The target is pyridoxamine 5'-phosphate oxidase N-terminal domain-containing protein.

Target sequence: MLEIDEDLKKLIEGNALALATVSEDGNPHCIAVAFVKVVSKDKILVTDNYMNETVKNIQRNPNVALVVWNKNWEEECSGYELRGVAEYFKEGKWYEMVKQIPENKGEPCKGAILITITKIKKLI

Starting nanobody, numbered sequentially along the chain: EVQLVESGGGLVQPGRSLTLSCAASGFKFGILFMGWYRQAPGKQRELVAAIAGDFTFYADSVKGRFTISRDNAKNSIYLQMNSLRPEDTALYYCAADDEDDRYDYWGQGTQVTVSS

Predicted starting complex, target first:
């Protein structure tokens, strides 16, 4: 059964993640995202502050992948690949919620990305 | 049959407090989001406070005065409204989103009136 457990939740919420999307020509596109929130057993919420191509990619092809790992890998090696389906919101409840994330204060907020996780793979 | 039942509204004087309650039933797979919206006459419905996972939200107009809390055993949320002002007068709706069907469910609303 797929579920974001407490260890993975702490990892996601405490670290930056690589977010991969598929560009128009089928090539990989990857950015770093931070201050991601786990909102359910299989859903995470990502803020669009300054995205451009990533949002276009998601609107064309909603399939995404993420990788997260701890920054102290020499002391504790922990990492996960997450695969999922992304939805982009320029208004509504998810948009309103990301605007209130403390780290988004003073930053442009263009939208919210709700990602439903469909696969979880522990890497280490 | 999903149901959201609000209670706790009423008429109060400025500066006083009220607690709203919303009990959810009929959700088979859990609740993704629960929140309070309000709509004053002639205005758009606005999200006031919400919970999704451990993440809580408050609109700027109520931050510091309102507190949302959740009782997971009862599938209920509460809105403690302190230091009420006449501009808080509105019909308050409980809303919830099911984790699996992603459908938004709404209560019938409870009226809060802040007036001398």
């Amino acid at each position: 059964m797929l579920e974001i457990d407490e260890d993975l939740k702490k990892l996601i919420e405490g670290n930056a993640l690589a977010l991969a999307t598929v560009s128009e020509d089928g090539n990989p596109h990857c950015i770093a995202v931070a201050f991601v929130k786990v909102v359910s057993k299989d859903k995470i919420l990502v803020t669009d502050n300054y995205m451009n191509e990533t949002v276009k990619n998601i609107q064309r092809n909603p399939n995404v992948a993420l990788v997260v790992w701890n920054k102290n890998w020499e002391e504790e090696c922990s990492g996960y690949e997450l695969r999922g389906v992304a939805e982009y919101f320029k208004e509504g409840k998810w948009y309103e919620m990301v605007k209130q994330i403390p780290e988004n204060k003073g930053e442009p907020c263009k939208g919210a990305i709700l990602i439903t996780i469909t696969k979880i793979k522990k890497l280490i | 049959e999903v149901q959201l039942v609000e209670s706790g509204g009423g008429l109060v004087q400025p500066g006083r407090s009220l607690t709203l309650s919303c009990a959810a039933s009929g959700f088979k797979f859990g609740i993704l989001f629960m929140g309070w919206y309000r709509q004053a006459p002639g205005k758009q419905r606005e999200l006031v406070a919400a919970i999704a996972g451990d993440f809580t939200f408050y609109a700027d107009s109520v931050k510091g005065r309102f507190t949302i809390s959740r009782d997971n055993a009862k599938n209920s949320i509460y809105l403690q409204m302190n230091s009420l002002r006449p501009e808080d007068t509105a019909l308050y709706y409980c809303a919830a989103d099911d984790e699996d069907d992603r459908y938004d469910y709404w209560g019938q609303g409870t009226q809060v009136t802040v007036s001398s």

All structures and binding changes here come from computation, not from measurement.

What happens when the binder takes F33V and F55M? In the starting design, which is the first reference, F33 in CDR1 rests against the target's K93, W94 and M97, and F55 in CDR2 against its K37, L45, M97 and I101. The mutant is a poorer predicted binder. It has no reliable placement on the target, perhaps because valine and methionine cover these largely nonpolar patches less fully than two flat rings.

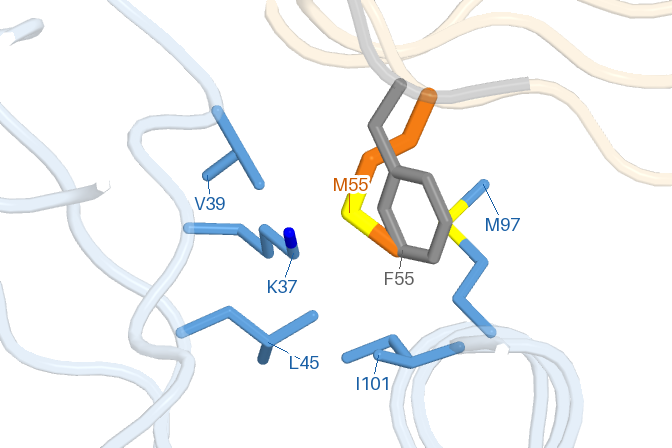
F55M near target K37, L45, M97 and I101, with the old side chain gray, the new one orange and the target's residues blue. Each close-up shows one of several predicted models, with close polar atoms joined by dashes; the text goes by what most predictions agree on, which may be fewer bonds.

How does the binder fare with L32V and D54T? L32 lies against target K43 and W94, while D54 forms a salt bridge with target K9. Predicted binding is reduced, and the new contacts are uncertain. Valine's shorter reach and the loss of the aspartate's charge could each contribute.

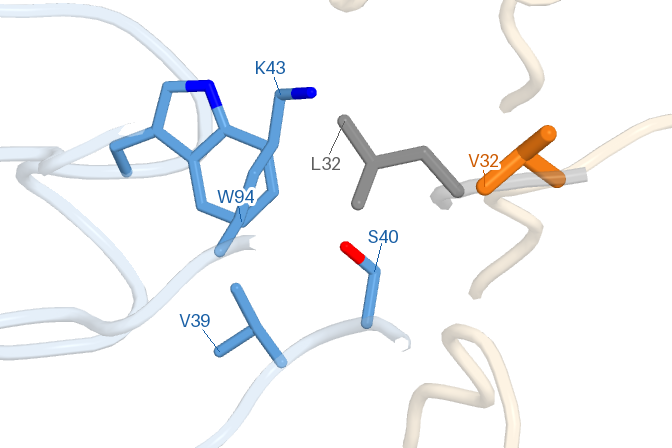
L32V beside target V39, S40, K43 and W94.

What about L32G with F55S? The binder's leucine touches target K43 and W94, and its phenylalanine sits among target K37, L45, M97 and I101. The calculation disfavors this pair. No dependable complex emerges, plausibly because glycine and serine offer little nonpolar surface to bury.

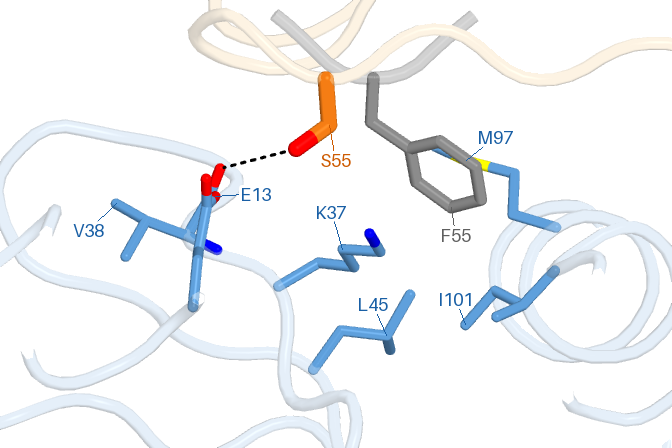
F55S with target K37, L45, M97 and I101 among its neighbors.

What do F55R and R102D do together? Binder F55 covers the patch around target M97 and I101, and R102 in CDR3 makes a salt bridge with target E87. This mutant is predicted to bind more weakly. Its geometry is unresolved, but either a charge on the nonpolar patch or an acid facing E87 might be responsible.

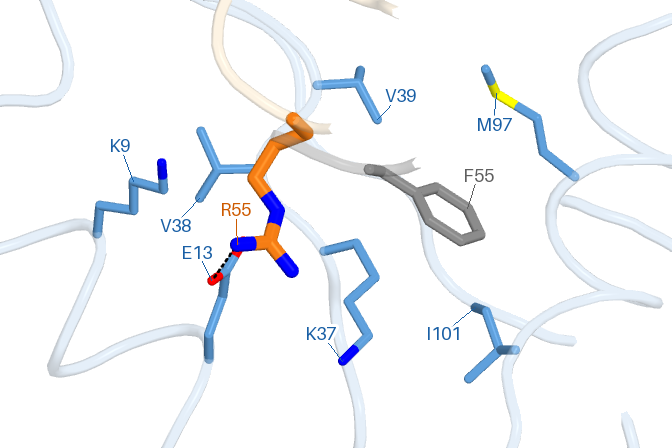
F55R amid target K9, E13, K37, M97 and I101.

Does pairing E99Y with R102T change the prediction? Binder E99 forms a salt bridge with target K41 and a backbone hydrogen bond to K43, though it lies near the like-charged D42. Binder R102 pairs with target E87. The replacements are computed to be unfavorable, and no clear binding mode appears. Giving up both charge pairs may cost more than any relief near D42 returns.

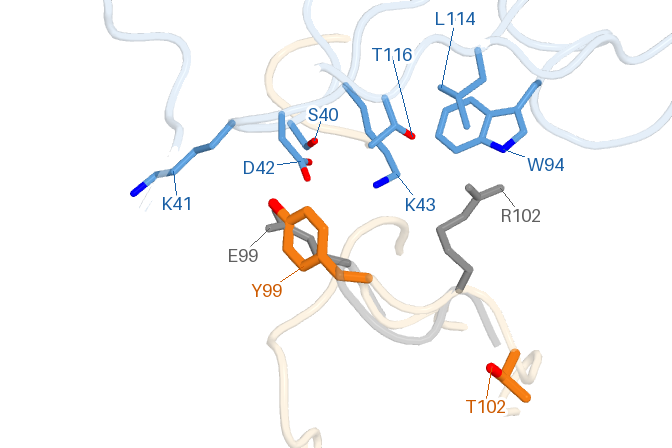
E99Y and R102T near target K41, D42, K43 and W94.

And if E99Y comes with F57Y? Binder F57 leans on E96, M97 and Q100 of a target helix, while E99 engages target K41 and K43. The result is a poorer predicted binder that cannot be placed with confidence. Suspicion falls on E99Y, shared with the previous mutant, since tyrosine may suit those lysines less than glutamate does, but neither mutant isolates it.

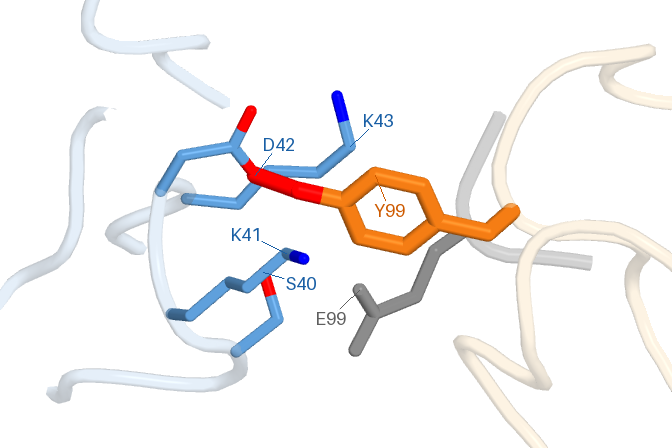
E99Y beside target S40, K41, D42 and K43.

What follows from G53N and F57Y? Binder G53 makes a backbone-to-backbone hydrogen bond with target V39, and F57 meets target E96, M97 and Q100. Predicted binding is improved, so this mutant becomes the reference. N53 hydrogen-bonds to the backbone of target V38 and rests on V39, while Y57 keeps the old ring's partners. Binder Y58 gains a backbone hydrogen bond to target Q100, although binder D54 now lies near the target's acidic E13. The added hydrogen bonding may explain the gain, which belongs to the pair.

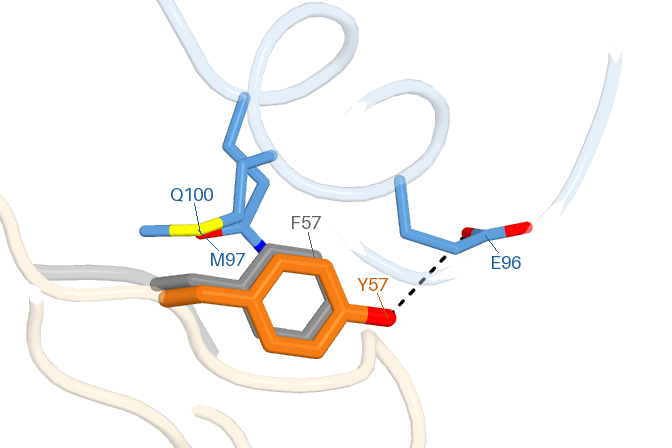
F57Y against target E96, M97 and Q100.

How do L32Y and F33Y compare with this reference? Binder L32 now touches target V39, K43 and W94, and F33 adjoins target K93, W94 and M97. The mutant is predicted to bind far more weakly. With no trustworthy structure, one can only suggest that two enlarged side chains crowd W94, or that a new hydroxyl is buried without a partner.

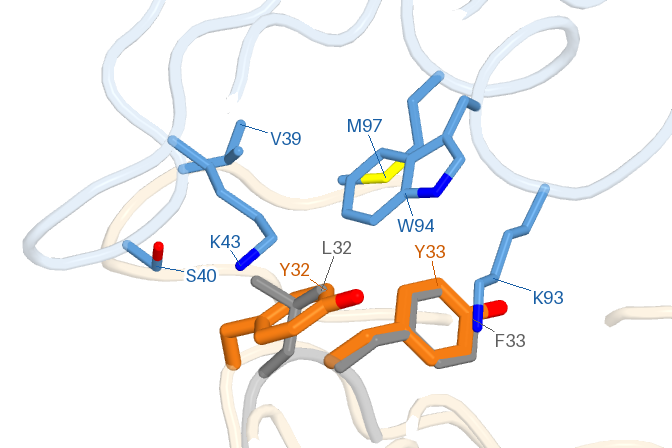
L32Y and F33Y around target V39, K43, K93, W94 and M97.

What if L32Y is joined by N53L? Both original binder residues touch target V39, with L32 also reaching K43 and W94 and N53 bonding to the V38 backbone. The calculation strongly disfavors the combination and leaves its position unsettled. Leucine cannot make asparagine's side-chain hydrogen bond, which may account for part of the loss.

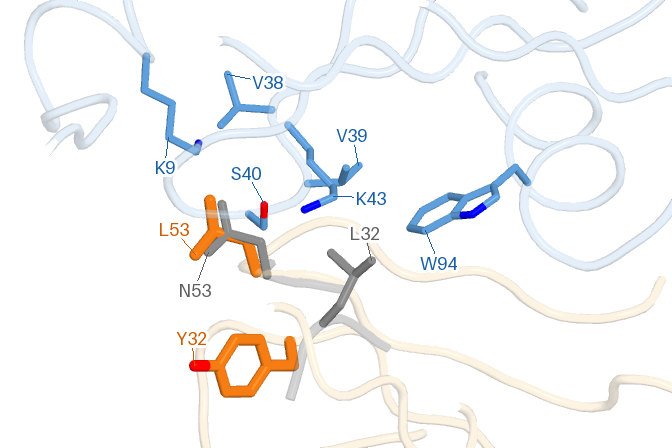
N53L and L32Y near target V38, V39, K43 and W94.

How does L32Y do alongside R102S? Binder L32 sits against target V39, K43 and W94, and R102 bridges to target E87. Predicted binding is greatly reduced. No contacts can be read reliably, so it is unclear whether the cause is the bulkier ring in an otherwise unchanged CDR1, the missing arginine, or both.

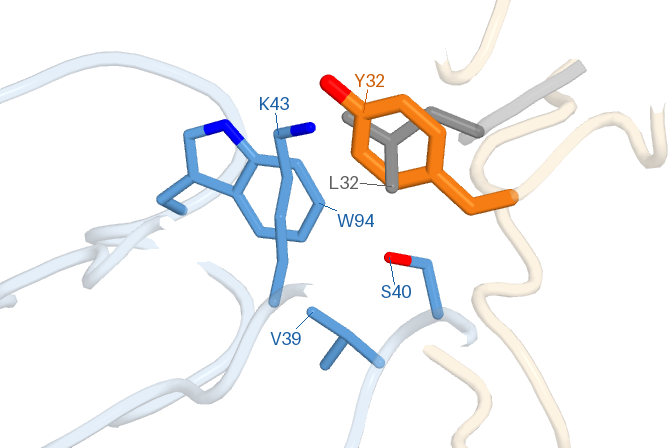
L32Y beside target V39, S40, K43 and W94.

What is the effect of F55E with A59Q? Binder F55 occupies the patch around target M97 and I101, whereas A59 has no consistent partner. This is a much poorer predicted binder, without a convincing docked arrangement. The likelier cause is F55E, because stripping water from a carboxylate to set it against nonpolar side chains is costly.

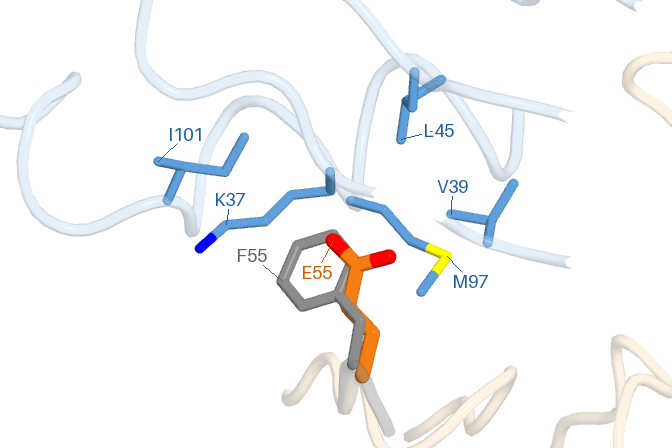
F55E laid onto the reference's pose, near target K37, L45, M97 and I101.

What does L32Y do when combined with M34S? Binder L32 contacts target V39, K43 and W94, while M34 makes no lasting contact with the target. The mutant is predicted to bind far more tightly, and both replacements enter the reference.

Y32 keeps the leucine's partners and adds target S40. Binder I31 and E99 also settle against S40, the latter with a hydrogen bond, while target K93 loses its packing with binder D97 and its salt bridge with D104. S34 itself has no regular target partner. Since L32Y fares badly in three other pairings, the smaller residue at 34 may let CDR1 adjust around the ring, though neither replacement is tested alone.

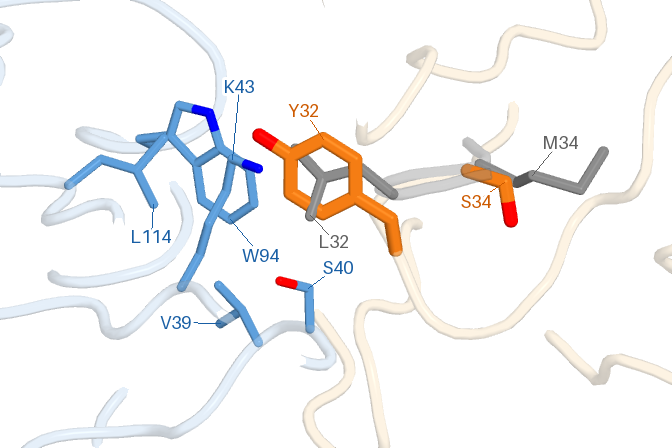
L32Y and M34S with target V39, S40, K43, W94 and L114.

Where do F29T and F33Y lead? Binder F29 has no stable target contact, and F33 lies across target K93, W94 and M97. The pair is computed to be highly unfavorable, and its interface is poorly defined. Removing F29 could disturb the shape of CDR1, or the added hydroxyl at 33 could suit the helix surface badly.

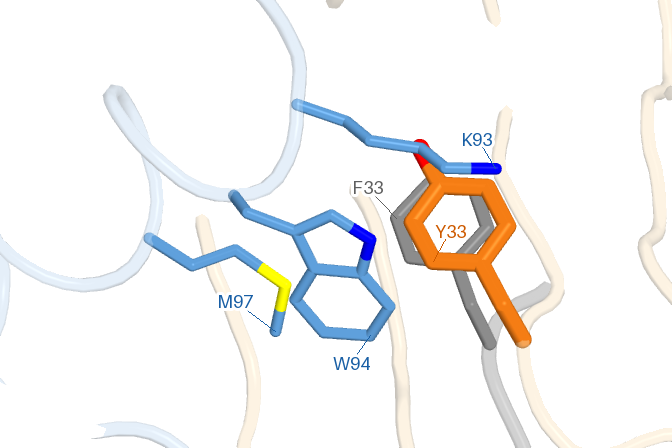
F33Y against target K93, W94 and M97.

What about A52K together with Y57A? The binder's small A52 fits against target V39 and W94, and Y57 covers target E96, M97 and Q100. Predicted binding is sharply reduced. No secure fit is found, probably because lysine is too long and charged for the alanine's niche, because the helix loses its covering ring, or both.

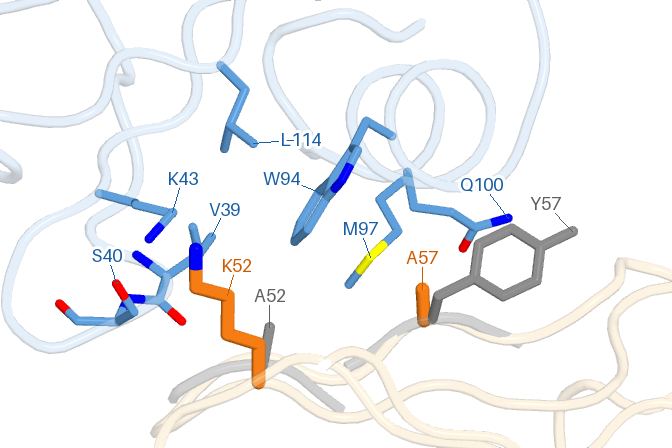
Y57A and A52K laid onto the reference's pose, near target V39, W94, M97 and Q100.

How does the binder respond to F29S with F33Y? F29 makes no persistent contact, while F33 meets target K93, W94 and M97. The mutant is strongly disfavored by the calculation. Y33 retains those partners, and S29 only grazes target K41. Binder F55 gains target L45 and binder D104 regains its bridge to K93, but binder I31 and E99 lose their packing on target S40, and Y32 its packing on V39. This suggests a loosened hold on the target's loop, which either replacement might cause.

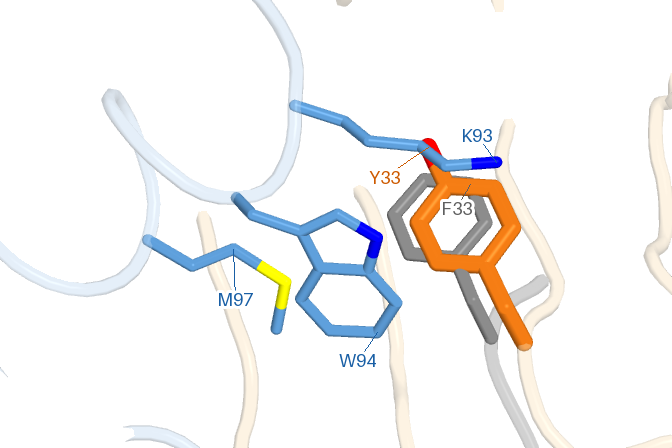
F33Y with target K93, W94 and M97.

What happens with D97W and E99Y in CDR3? Binder D97 forms a salt bridge with target K93, and E99 hydrogen-bonds with target S40, K41 and K43. A far poorer predicted binder results, with no well-defined orientation. Large neutral rings probably cannot reproduce what these acids do on a lysine-rich surface.

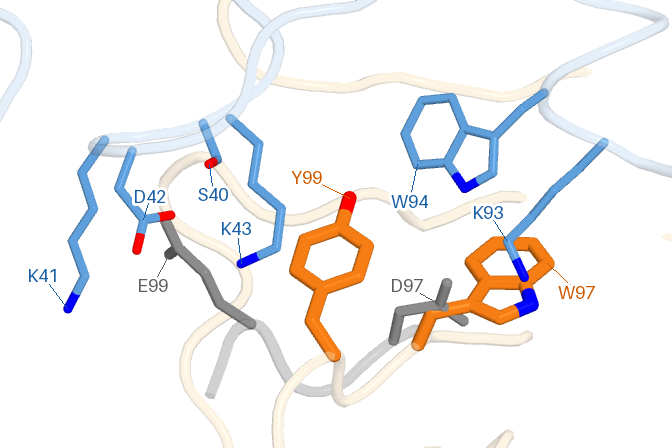
E99Y and D97W laid onto the reference's pose, near target S40, K41, K43 and K93.

Do Y58T and D100Q make a difference? Binder Y58 bonds through its backbone to target Q100, and binder D100 has a salt bridge with target K41. The mutant is predicted to bind more weakly. T58 preserves the backbone bond, but the new glutamine finds no steady partner. The lost charge pair is thus the likelier explanation, although the tyrosine could also help support CDR2.

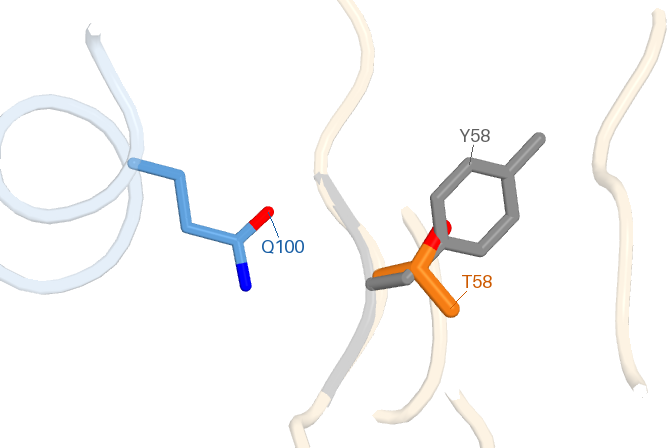
Y58T beside target Q100.

What comes of T56I with R102D? Binder T56 has no regular contact, and R102 pairs with target E87. Predicted binding is essentially unchanged, so the reference stays. I56 also lacks a partner, D102 sits near the like-charged E87, and binder F55 picks up target L45. The salt bridge seems to matter little here, unless the extra packing offsets its loss.

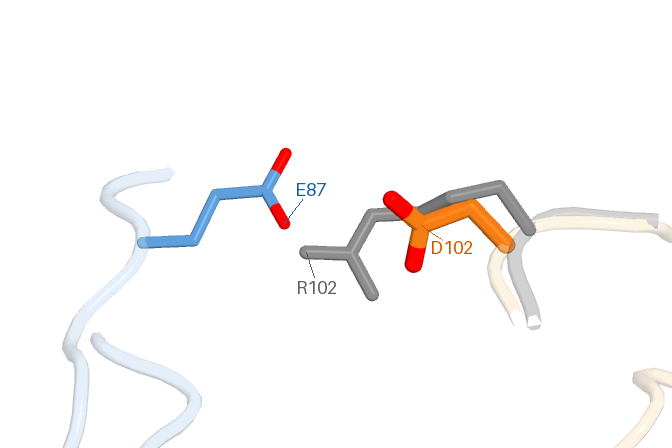
R102D beside target E87.

How do Y32W and E99Y fare together? Binder Y32 nestles against target V39, S40, K43 and W94, and E99 bonds along the target stretch from S40 to K43. The replacements are computed to be very unfavorable, and the new contacts cannot be established. Two larger rings may crowd the same loop while removing the glutamate's side-chain hydrogen bonds.

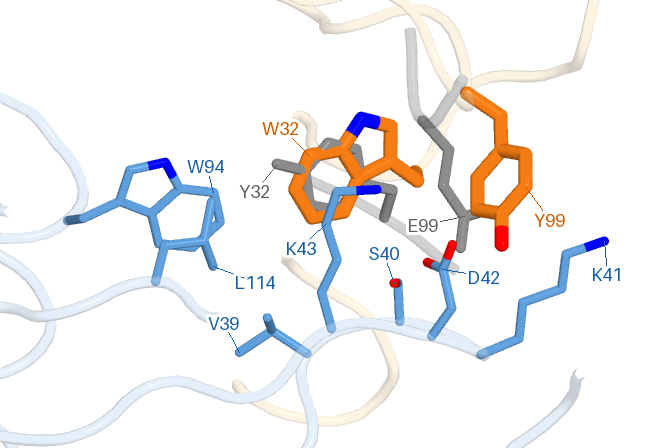
Y32W and E99Y near target V39, S40, K41, K43 and W94.

Which design comes out best overall? It carries L32Y, M34S, G53N and F57Y, and it is a far better predicted binder than the start, although its interface is modelled with only moderate confidence.

Final sequence: EVQLVESGGGLVQPGRSLTLSCAASGFKFGIYFSGWYRQAPGKQRELVAAIANDFTYYADSVKGRFTISRDNAKNSIYLQMNSLRPEDTALYYCAADDEDDRYDYWGQGTQVTVSS

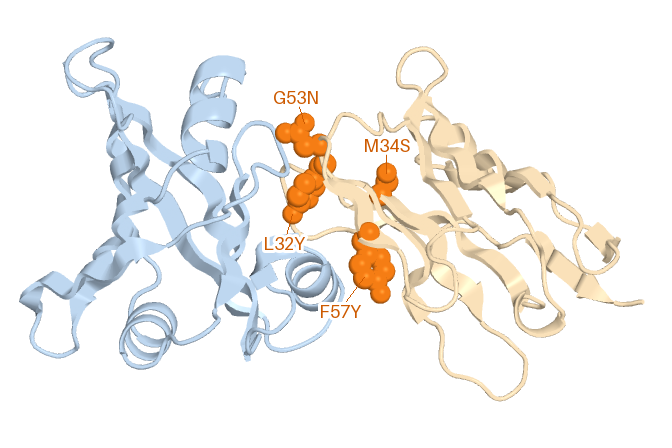
The whole final complex, with the target pale blue, the binder pale orange and the side chains that differ from the start as orange spheres.

What, then, does this target want from a binder? The predictions favor aromatic cover for the target helix around W94 and M97 and the surface beside it: phenylalanine at binder positions 33 and 55, a ring at 57, and a small alanine at 52. Along the target loop beginning at V38, they favor side chains that both pack and can hydrogen-bond, namely binder Y32, N53 and E99. The gains come as pairs, Y32 with S34 and N53 with Y57, and are best kept that way. Acids at binder positions 97 and 100 complement target K93 and K41, whereas the bridge from binder R102 to target E87 appears more negotiable.

The calculation disfavors mutants that shrink position 32, swap the ring at 55 for a flexible, polar or charged side chain, or put tyrosine at 33 or 99. It also disfavors lysine at 52 combined with alanine at 57, and every mutant carrying Y32 while M34 remains. Because replacements always come in twos, these warnings apply most firmly to the combinations tried.